A phenylalanine on a strand of the bacterial endoribonuclease YbeY offers a binder a broad aromatic surface, just ahead of a loop rich in methionine and proline. YbeY is our target, and the binder is an 89-residue miniprotein. All structures and binding effects here come from computation, with none measured in the laboratory.

Target sequence: MSAILDLQLASDSADIPKQQDMQLWLDTLLSHQQLNKKEITVRIVDEAEIQQLNQQYRGKDKSTNVLSFPFEMPELVMPDGVHMDESISDFLGDIVVCTQVVKLESQQQNKLLAHHWAHMLIHGTLHLLGYDHIEDQDAEEMEGIEIAILQKLGIDDPYQNH

Starting binder: MDLIERVLKKLEKIVDYLGPKQVQARQLSDDRVLAKLFNEKGFFLAYVFFMKFGDDFYVYMTDFVSNKYYFFKFEDDEIVEKKVEERKR

The two are predicted to dock like this:
């Protein structure tokens, strides 16, 4: 088991995946990326919380499916003789996922709810690892990794838009 | 006073709000603590990472609200150095 999942439930929704499923999805991601012992916090929230976070951090007063908050050491000077050990580098950050938006999107896109959840957690975690999709080439790389991980989980390519 | 309590005391000096904010602090090693700050509604605000070095603390904060990095050096309970940078990522 390569992922250390810190699950924070801030929603009473019945549509939240089992922790063991989320654990499998994150383990599959880390294994694919040749990583081990990475800690990820997954916070599951309702629309009100994610809308406020999206407003505060991205300037958009609306709900979204997932927000990623990477843990990053600043470029500030480290003290002489201090070496960052693996315990510090093992924490990736937090992803915040809105259960209502994930459900709505799975219905709109005609996807199984569990499959859309897996995609959202993988997507959010790749952002914690530094992937982005601002430029087309970066998007193709990130999406290619997502597709490959999801295929290992038996989940069809989410970008086929069927 | 244990490491978590020492960290929480220093955190009070870094942030002007000393009231009931939600802080989740976790000791990562004998001399490392990661703290997560939440507002009163429980919404995530910041990471604060503490490194103990002798009796000194080196403190690194990622503030997602202001989009800035902060550095503080403590000697005992006093801030002796402070730096601020804009987050580029």
């Amino acid at each position: 088991m390569s992922a250390i999942l810190d699950l924070q439930l801030a929603s009473d929704s019945a549509d939240i995946p089992k922790q063991q499923d989320m654990q499998l999805w994150l383990d599959t991601l880390l294994s694919h990326q040749q990583l081990n012992k990475k800690e990820i916090t997954v916070r599951i929230v309702d629309e009100a919380e994610i809308q406020q976070l999206n407003q505060q951090y991205r300037g958009k007063d609306k709900s979204t499916n997932v927000l990623s908050f990477p843990f990053e050491m600043p470029e500030l000077v480290m003290p002489d003789g201090v070496h960052m050990d693996e315990s510090i580098s093992d924490f990736l950050g937090d992803i915040v996922v809105c259960t209502q938006v994930v459900k709505l999107e799975s219905q709109q896109q005609n996807k199984l709810l569990a499959h859309h959840w897996a995609h959202m957690l993988i997507h959010g975690t790749l952002h914690l690892l530094g992937y982005d999709h601002i430029e087309d080439q970066d998007a193709e790389e990130m999406e290619g990794i997502e597709i490959a991980i999801l295929q290992k989980l038996g989940i069809d390519d989410p970008y086929q838009n069927h | 006073m244990d490491l978590i309590e020492r960290v929480l005391k220093k955190l009070e000096k870094i942030v002007d709000y000393l009231g009931p904010k939600q802080v989740q602090a976790r000791q990562l090693s004998d001399d490392r603590v990661l703290a997560k700050l939440f507002n009163e509604k429980g919404f995530f605000l910041a990471y604060v990472f503490f490194m103990k070095f002798g009796d000194d603390f080196y403190v690194y904060m990622t503030d997602f609200v202001s989009n800035k990095y902060y550095f503080f050096k403590f000697e005992d309970d006093e801030i002796v150095e402070k730096k601020v940078e804009e987050r580029k990522r």

The phenylalanine is the target's Phe69. Its neighbors include Asp94 on a strand, the loop running from Phe71 to Asp85, and a helix bearing Glu49, Gln52, Leu53, Gln56 and Tyr57. Changes are always made in the binder, and each trial is compared with the working design, the best one so far.

## Trial 1: position 85

We change glutamate 85 to arginine. This glutamate, on the binder's sixth strand, rests against the target's Leu76. The charge reversal is expected neither to help nor to hurt, and is not kept. The arginine only grazes the target's Glu75, so it probably gains little from their opposite charges.

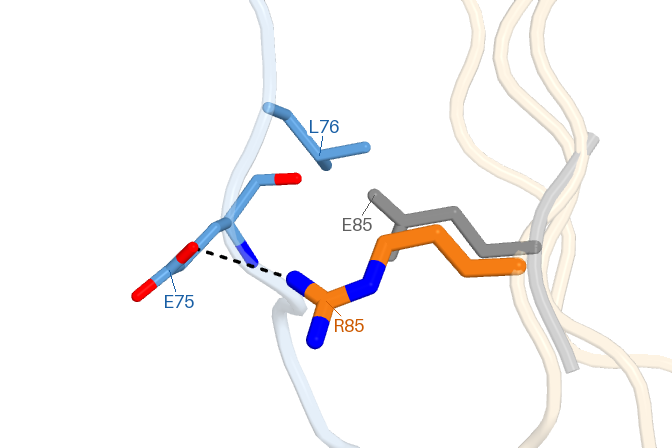
Glutamate 85 to arginine near the target's Glu75 and Leu76, with the old side chain in gray, the new one in orange and target residues in blue. Here and below, any dashes link polar atoms that lie close in one sampled model; the discussion ignores those that don't recur across predictions.

## Trial 2: position 34

Leucine 34, on the second strand, packs against the target's Phe71 and Phe91. Changing it to glutamate is expected to reduce affinity sharply, and the leucine stays. No reliable bound arrangement emerges. The likely cause is that a carboxylate pressed against two aromatic rings gives up water and finds no polar partner in return.

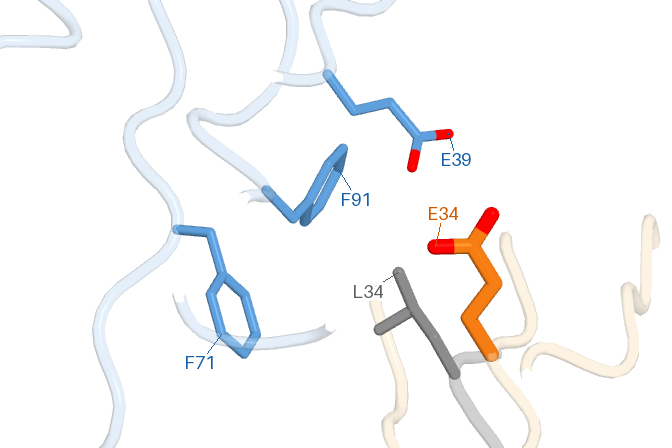
Leucine 34 to glutamate, with the target's Glu39, Phe71 and Phe91.

## Trial 3: positions 43, 44, 58 and 85

Here we change phenylalanine 43 to arginine, phenylalanine 44 to methionine, tyrosine 58 to phenylalanine and glutamate 85 to leucine. The two loop phenylalanines touch the target's Glu49 and Gln52, and its Phe69, respectively. Tyr58 lies on the target's Pro79, and Glu85 on its Leu76.

The set scores level with the working design and is dropped. Arg43 hydrogen-bonds to the target's Gln52 and Gln56, while Met44 covers its Phe69 and Asp94 and makes a backbone hydrogen bond to its Tyr57. Phe58 retains the proline contact, but Leu85 finds no lasting partner. Gains and losses may cancel.

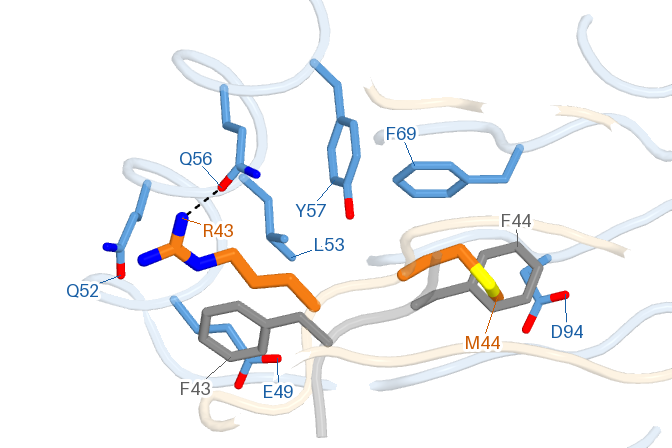
Phenylalanine 43 to arginine and phenylalanine 44 to methionine, with target residues including Gln52, Gln56, Tyr57 and Phe69.

## Trial 4: position 32

Arginine 32, on the second strand, leans on the target's Ile88 and is changed to glutamate. Predicted affinity is essentially unchanged, so the arginine remains. The glutamate lies against the target's Asp85 despite their like charges. Perhaps enough water reaches this spot to screen the repulsion.

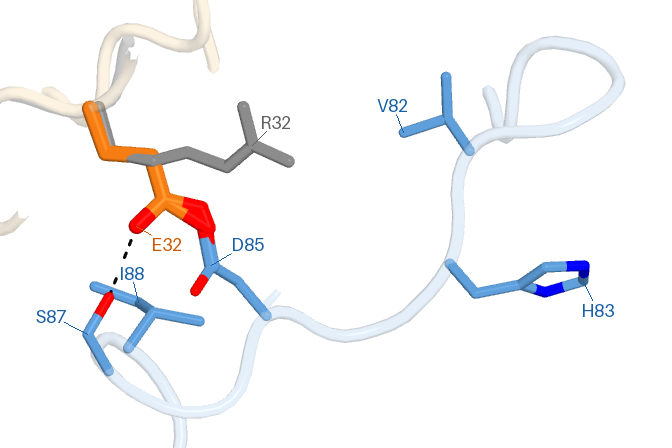
Arginine 32 to glutamate, with target residues including Asp85, Ser87 and Ile88.

## Trial 5: positions 34, 42, 47 and 64

The changes are leucine 34 to threonine, glycine 42 to glutamate, tyrosine 47 to phenylalanine and phenylalanine 64 to methionine. Leu34 meets the target's Phe71 and Phe91, Gly42 makes a backbone hydrogen bond to its Arg43, and Phe64 touches its Tyr57 and Phe69. Tyr47, on the third strand, nestles among the target's Phe69, Phe71 and Phe91, hydrogen-bonding to Asp94 and to the backbone of Phe69 and Asp94.

This variant scores far below the working design and is discarded. The model cannot place it with confidence. Losing the tyrosine hydroxyl or shrinking the leucine could each be costly, but the four effects cannot be separated.

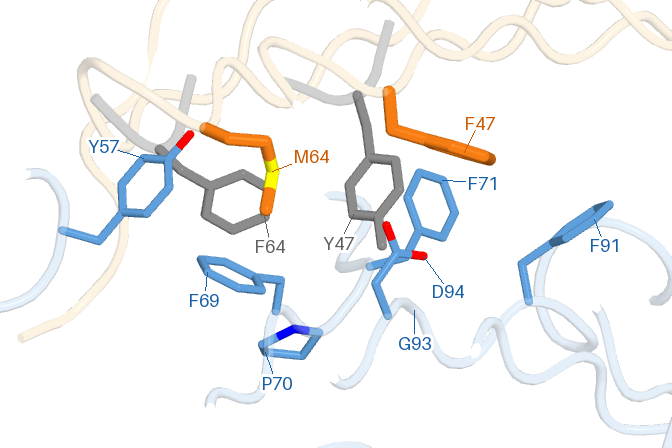
Tyrosine 47 to phenylalanine and phenylalanine 64 to methionine, with target residues including Tyr57, Phe69, Phe71 and Asp94.

## Trial 6: position 51

Methionine 51, on the third strand, reaches the target's Met78, Pro79, Val82 and Met84. Changing it to leucine is expected to leave affinity about where it is, and we keep the methionine. Leucine touches only the target's Pro79 and Val82, while the binder's Arg89 gains a salt bridge to the target's Glu72. The methionine's full reach appears dispensable.

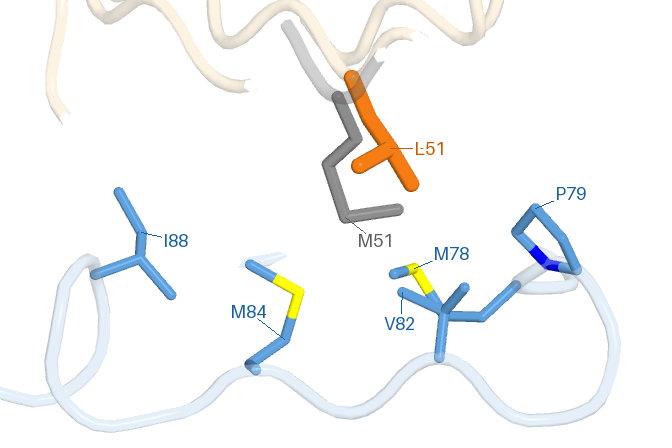
Methionine 51 to leucine, with the target's Met78, Pro79, Val82, Met84 and Ile88.

## Trial 7: positions 51 and 89

We change methionine 51 to tyrosine, at that same patch, and arginine 89 to histidine, at a chain end with no steady target contact. The pair scores on a par with the working design and is not adopted. Tyr51 touches just the target's Val82, and His89 has no stable partner. This part of the target loop seems to accept quite different shapes.

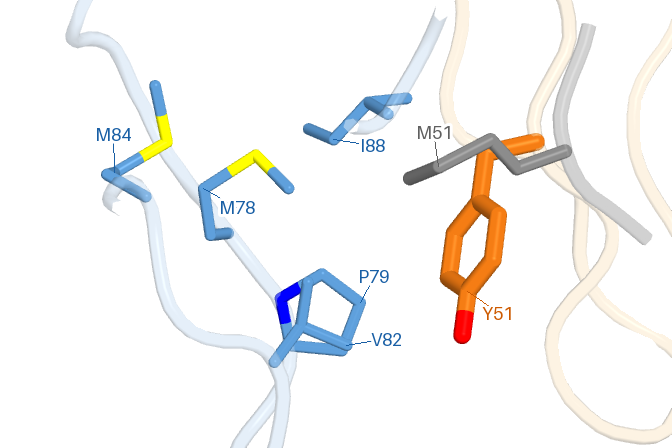
Methionine 51 to tyrosine, with the target's Met78, Pro79, Val82, Met84 and Ile88.

## Trial 8: positions 58 and 64

Tyrosine 58, lying on the target's Pro79, becomes phenylalanine. Phenylalanine 64, which spans the target's Tyr57 and Phe69 from a loop, becomes leucine. Together these changes are expected to hurt, and neither is kept.

Phe58 holds the target's Pro79 and adds its Val82, whereas Leu64 keeps Tyr57 but loses Phe69. Since Phe58 also appeared in the neutral third trial, suspicion falls on the lost ring at 64, though it is not tested alone.

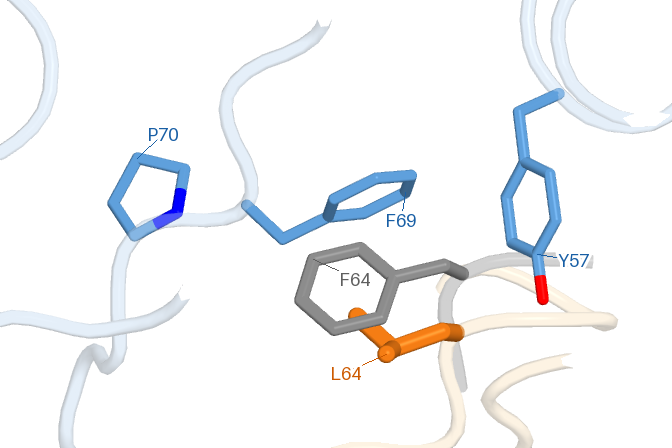
Phenylalanine 64 to leucine, with the target's Tyr57, Phe69 and Pro70.

## Trial 9: positions 24, 36, 43 and 53

We change glutamine 24 to aspartate, lysine 36 to glutamate, phenylalanine 43 to tryptophan and phenylalanine 53 to methionine. Gln24 hydrogen-bonds to the target's Gln8. Lys36 forms a salt bridge with the target's Asp94, hydrogen-bonds to its Thr41 and packs on its Phe91. Phe43 touches the target's Glu49 and Gln52, and Phe53 its Val82.

The combination is expected to reduce affinity and is set aside. Trp43 and Met53 still pack against the target, but Asp24 loses contact and Glu36 puts a negative charge beside the target's Asp94. Turning a salt bridge into a repulsion is a plausible contributor.

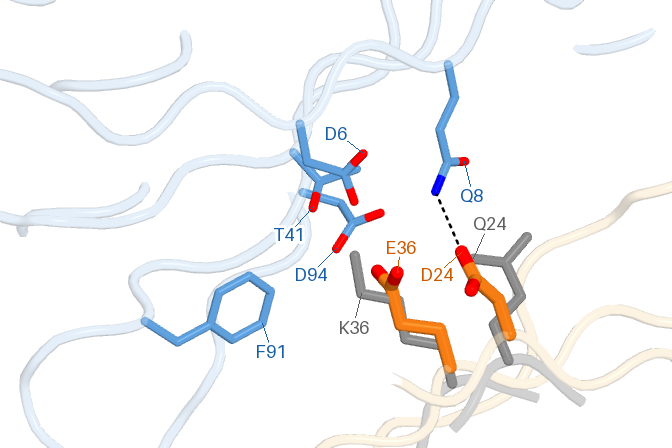
Lysine 36 to glutamate and glutamine 24 to aspartate, with the target's Asp6, Gln8, Thr41, Phe91 and Asp94.

## Trial 10: positions 28 and 43

Leucine 28, on the first strand, just brushes the target's Ser87 and becomes valine. Phenylalanine 43, against the target's Glu49 and Gln52, becomes leucine. The pair is expected to enhance affinity, and both changes enter the working design.

Val28 has no steady contact, while Leu43 settles on the target's Leu53 and Gln56. A compact hydrocarbon may fit this helix better than a ring beside a glutamate, although an indirect effect of the valine is possible.

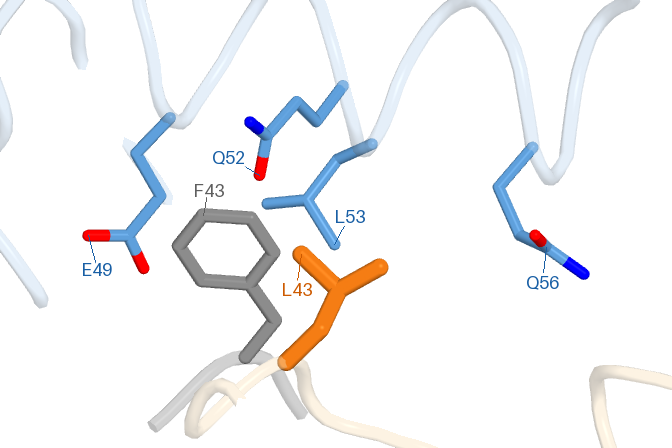
Phenylalanine 43 to leucine, with the target's Glu49, Gln52, Leu53 and Gln56.

## Trial 11: positions 60 and 85

The changes are tyrosine 60 to phenylalanine and glutamate 85 to arginine. In the current model Tyr60, on the fourth strand, touches the target's Met73 and Met78 and hydrogen-bonds to its Val77 backbone. Glu85 still meets the target's Leu76.

No real shift in affinity is expected, and the working design stands. Phe60 keeps both methionines and adds the target's Leu76, while Arg85 hardly reaches the target. The hydroxyl at 60 seems to contribute little.

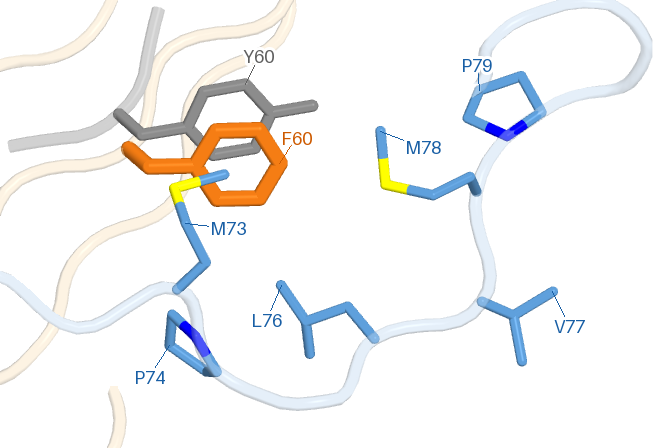
Tyrosine 60 to phenylalanine, with target residues including Met73, Leu76, Val77 and Met78.

## Trial 12: positions 47 and 60

We change tyrosine 47 to glycine and tyrosine 60 to leucine. Tyr47 packs on the target's Phe71 and Phe91 and hydrogen-bonds to its Asp94 and Phe69 backbone. Tyr60 lies against the target's Met73 and Met78.

A large drop in affinity is expected, so both tyrosines stay. Gly47 scarcely touches the target's Phe71, and Leu60 moves to its Pro74, Met84 and Ile88. Removing the side chain at 47 probably does most of the damage, sacrificing packing and hydrogen bonds together, but this trial does not isolate it.

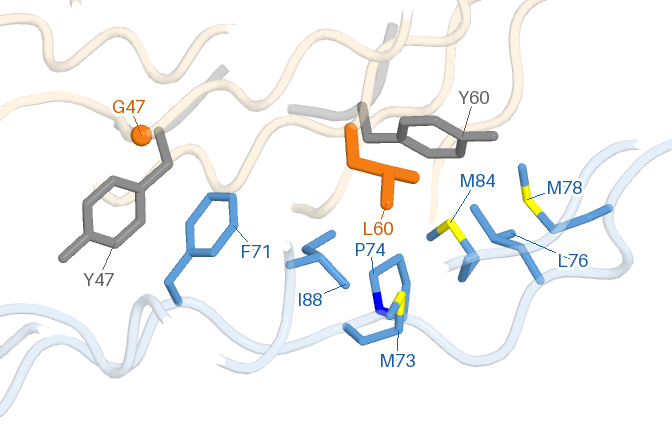
Tyrosine 60 to leucine and tyrosine 47 to glycine, with target residues including Phe71, Pro74, Met84 and Ile88.

## Trial 13: positions 34, 49, 58 and 64

Here we change leucine 34 to isoleucine, phenylalanine 49 to isoleucine, tyrosine 58 to tryptophan and phenylalanine 64 to serine. On the target, Leu34 touches Phe71 and Phe91; Phe49 touches Phe71, Met73 and Ile88; Tyr58 touches Pro79; and Phe64 touches Tyr57 and Phe69.

The set is expected to hurt badly and is abandoned. It yields no trustworthy complex to inspect. Reshaping so much hydrophobic surface at once may spoil the fit, with no single change clearly responsible.

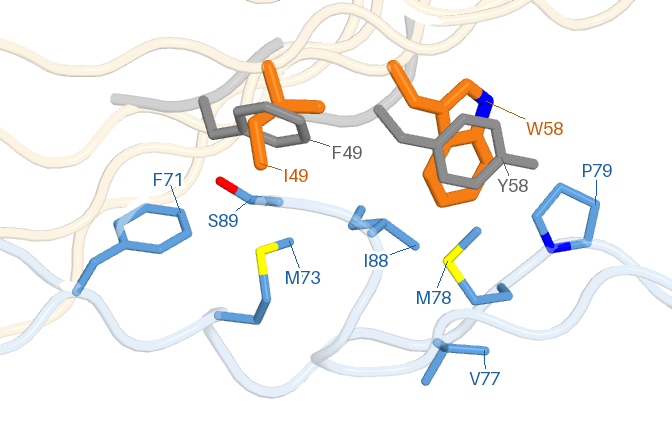
Phenylalanine 49 to isoleucine and tyrosine 58 to tryptophan, with target residues including Phe71, Met73, Pro79 and Ile88.

## Trial 14: position 62

Threonine 62, on the fourth strand, makes only glancing contact with the target's Glu72. Changed to glutamine, it gives a variant that scores above the working design and replaces it. Gln62 hydrogen-bonds to the backbone of the target's Pro70 and Glu72 and packs against its Phe71 and Glu72. The longer side chain apparently brings an amide, both donor and acceptor, to backbone groups that threonine cannot reach.

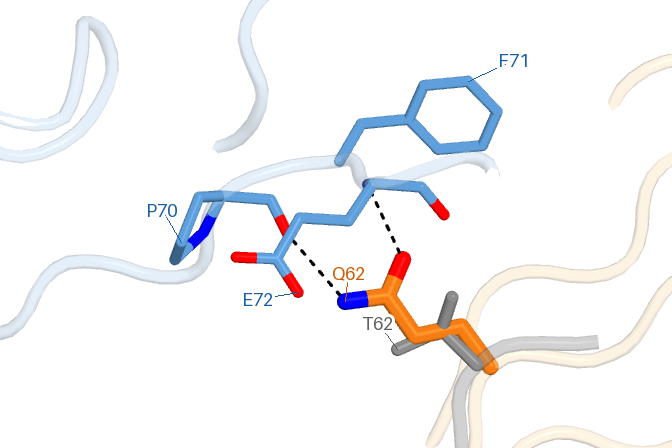
Threonine 62 to glutamine, with the target's Pro70, Phe71 and Glu72.

## Trial 15: position 43

Leucine 43 now rests on the target's Gln52 and Leu53. Changing it to glutamate is expected to reduce affinity, and the leucine is retained. The glutamate touches the same residues, so the contacts alone do not explain the loss. Negative charge may be unwelcome near the target's Leu53 and Glu49, which would fit the apparent tolerance of arginine earlier.

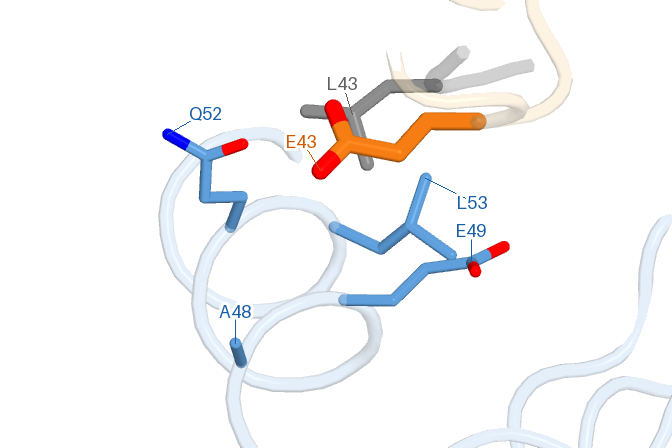
Leucine 43 to glutamate, with the target's Ala48, Glu49, Gln52 and Leu53.

## Trial 16: positions 26, 32, 53 and 60

We change arginine 26 to lysine, arginine 32 to glutamate, phenylalanine 53 to histidine and tyrosine 60 to methionine. The arginines currently form salt bridges with the target's Glu39 and Asp85, respectively. Phe53 touches the target's Val82, while Tyr60 now meets its Pro74 and hydrogen-bonds to its Glu72 backbone.

The group is expected to help, and all four changes are carried forward. Lys26 preserves its salt bridge and His53 its valine contact. Glu32 hydrogen-bonds to the backbone of the target's Asp85, despite the like charge, and Met60 packs against the target's Phe71, Met73 and Pro74. Flexible methionine may mold well to this loop, but the credit belongs to the group.

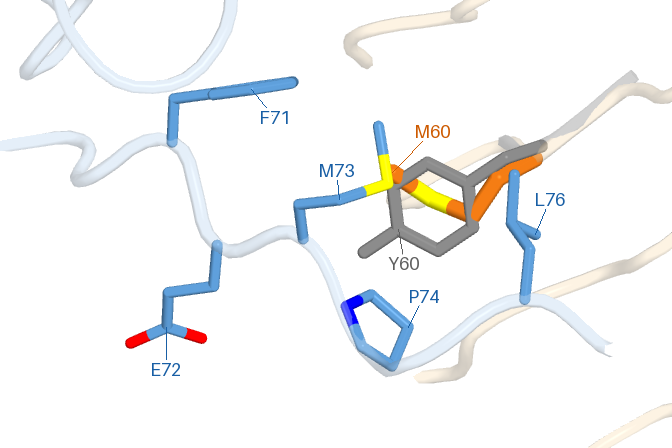
Tyrosine 60 to methionine, with the target's Phe71, Glu72, Met73, Pro74 and Leu76.

## Trial 17: position 69

The binder's tyrosine 69, on the fifth strand, hydrogen-bonds to the target's Glu72 and packs against that residue and Pro74. Changing it to phenylalanine makes no appreciable difference to predicted affinity, so the tyrosine stays. The ring keeps its packing, suggesting that the lost hydrogen bond is worth little.

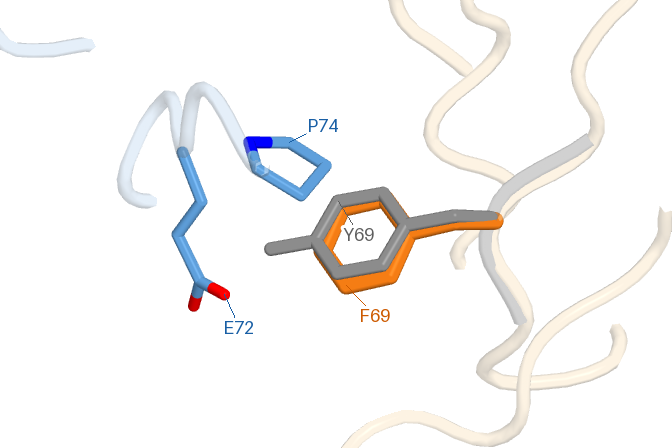
The binder's tyrosine 69 to phenylalanine, with the target's Glu72 and Pro74.

## Trial 18: positions 26 and 36

We change lysine 26 to valine and lysine 36 to isoleucine. Lys26 pairs with the target's Glu39, while Lys36 pairs with its Asp94 and hydrogen-bonds to its Thr41. The variant scores far below the working design and is not kept. Val26 has no steady contact, and Ile36 only skims the target's Phe91 and Asp94. Losing both salt bridges probably explains the drop, though their shares are unknown.

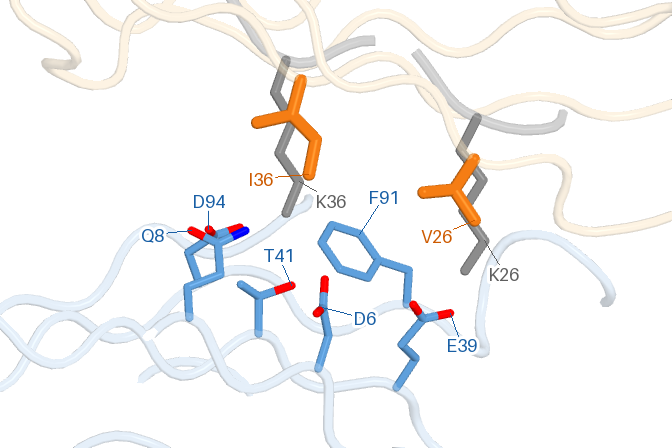
Lysine 36 to isoleucine and lysine 26 to valine, with target residues including Glu39, Thr41, Phe91 and Asp94.

## What the target wants

The best design comes from trial 16. It carries Lys26, Val28, Glu32, Leu43, His53, Met60 and Gln62, scores far above the start, and has a confidently predicted interface.

Final binder: MDLIERVLKKLEKIVDYLGPKQVQAKQVSDDEVLAKLFNEKGLFLAYVFFMKHGDDFYVMMQDFVSNKYYFFKFEDDEIVEKKVEERKR

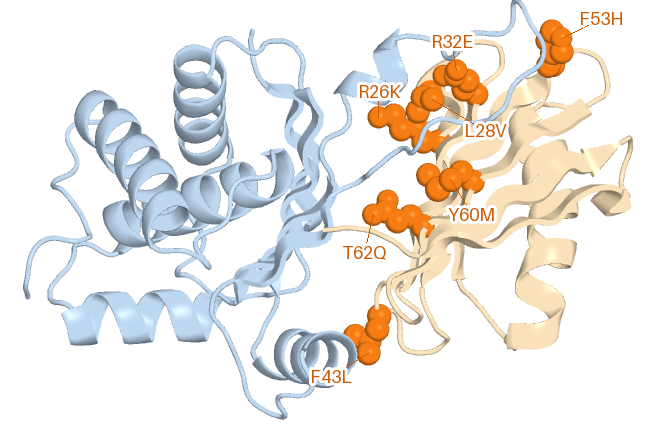
The final complex, with the target in pale blue, the binder in pale orange and side chains that differ from the start as orange spheres.

The predictions favor a hydrophobic center, with the binder's Leu34 and Tyr47 against the target's Phe71 and Phe91, and the tyrosine also hydrogen-bonded to the target's Asp94. They favor positive side chains at binder positions 26 and 36, facing the target's Glu39 and Asp94, and an aromatic ring at 64 against its Tyr57 and Phe69. The binder's Phe49 and Met60 cover the target's hydrophobic loop. Much of this rests on grouped changes. Single changes give firmer support for leucine at 34, leucine over glutamate at 43, and glutamine at 62 to reach the target's backbone.

Binder positions 32, 51 and 85 appear tolerant, as does removal of the hydroxyl at 60 or 69. The predictions argue against negative charge at 34 or 43, and probably at 36, against stripping the side chain from 47, and against giving up both lysine salt bridges.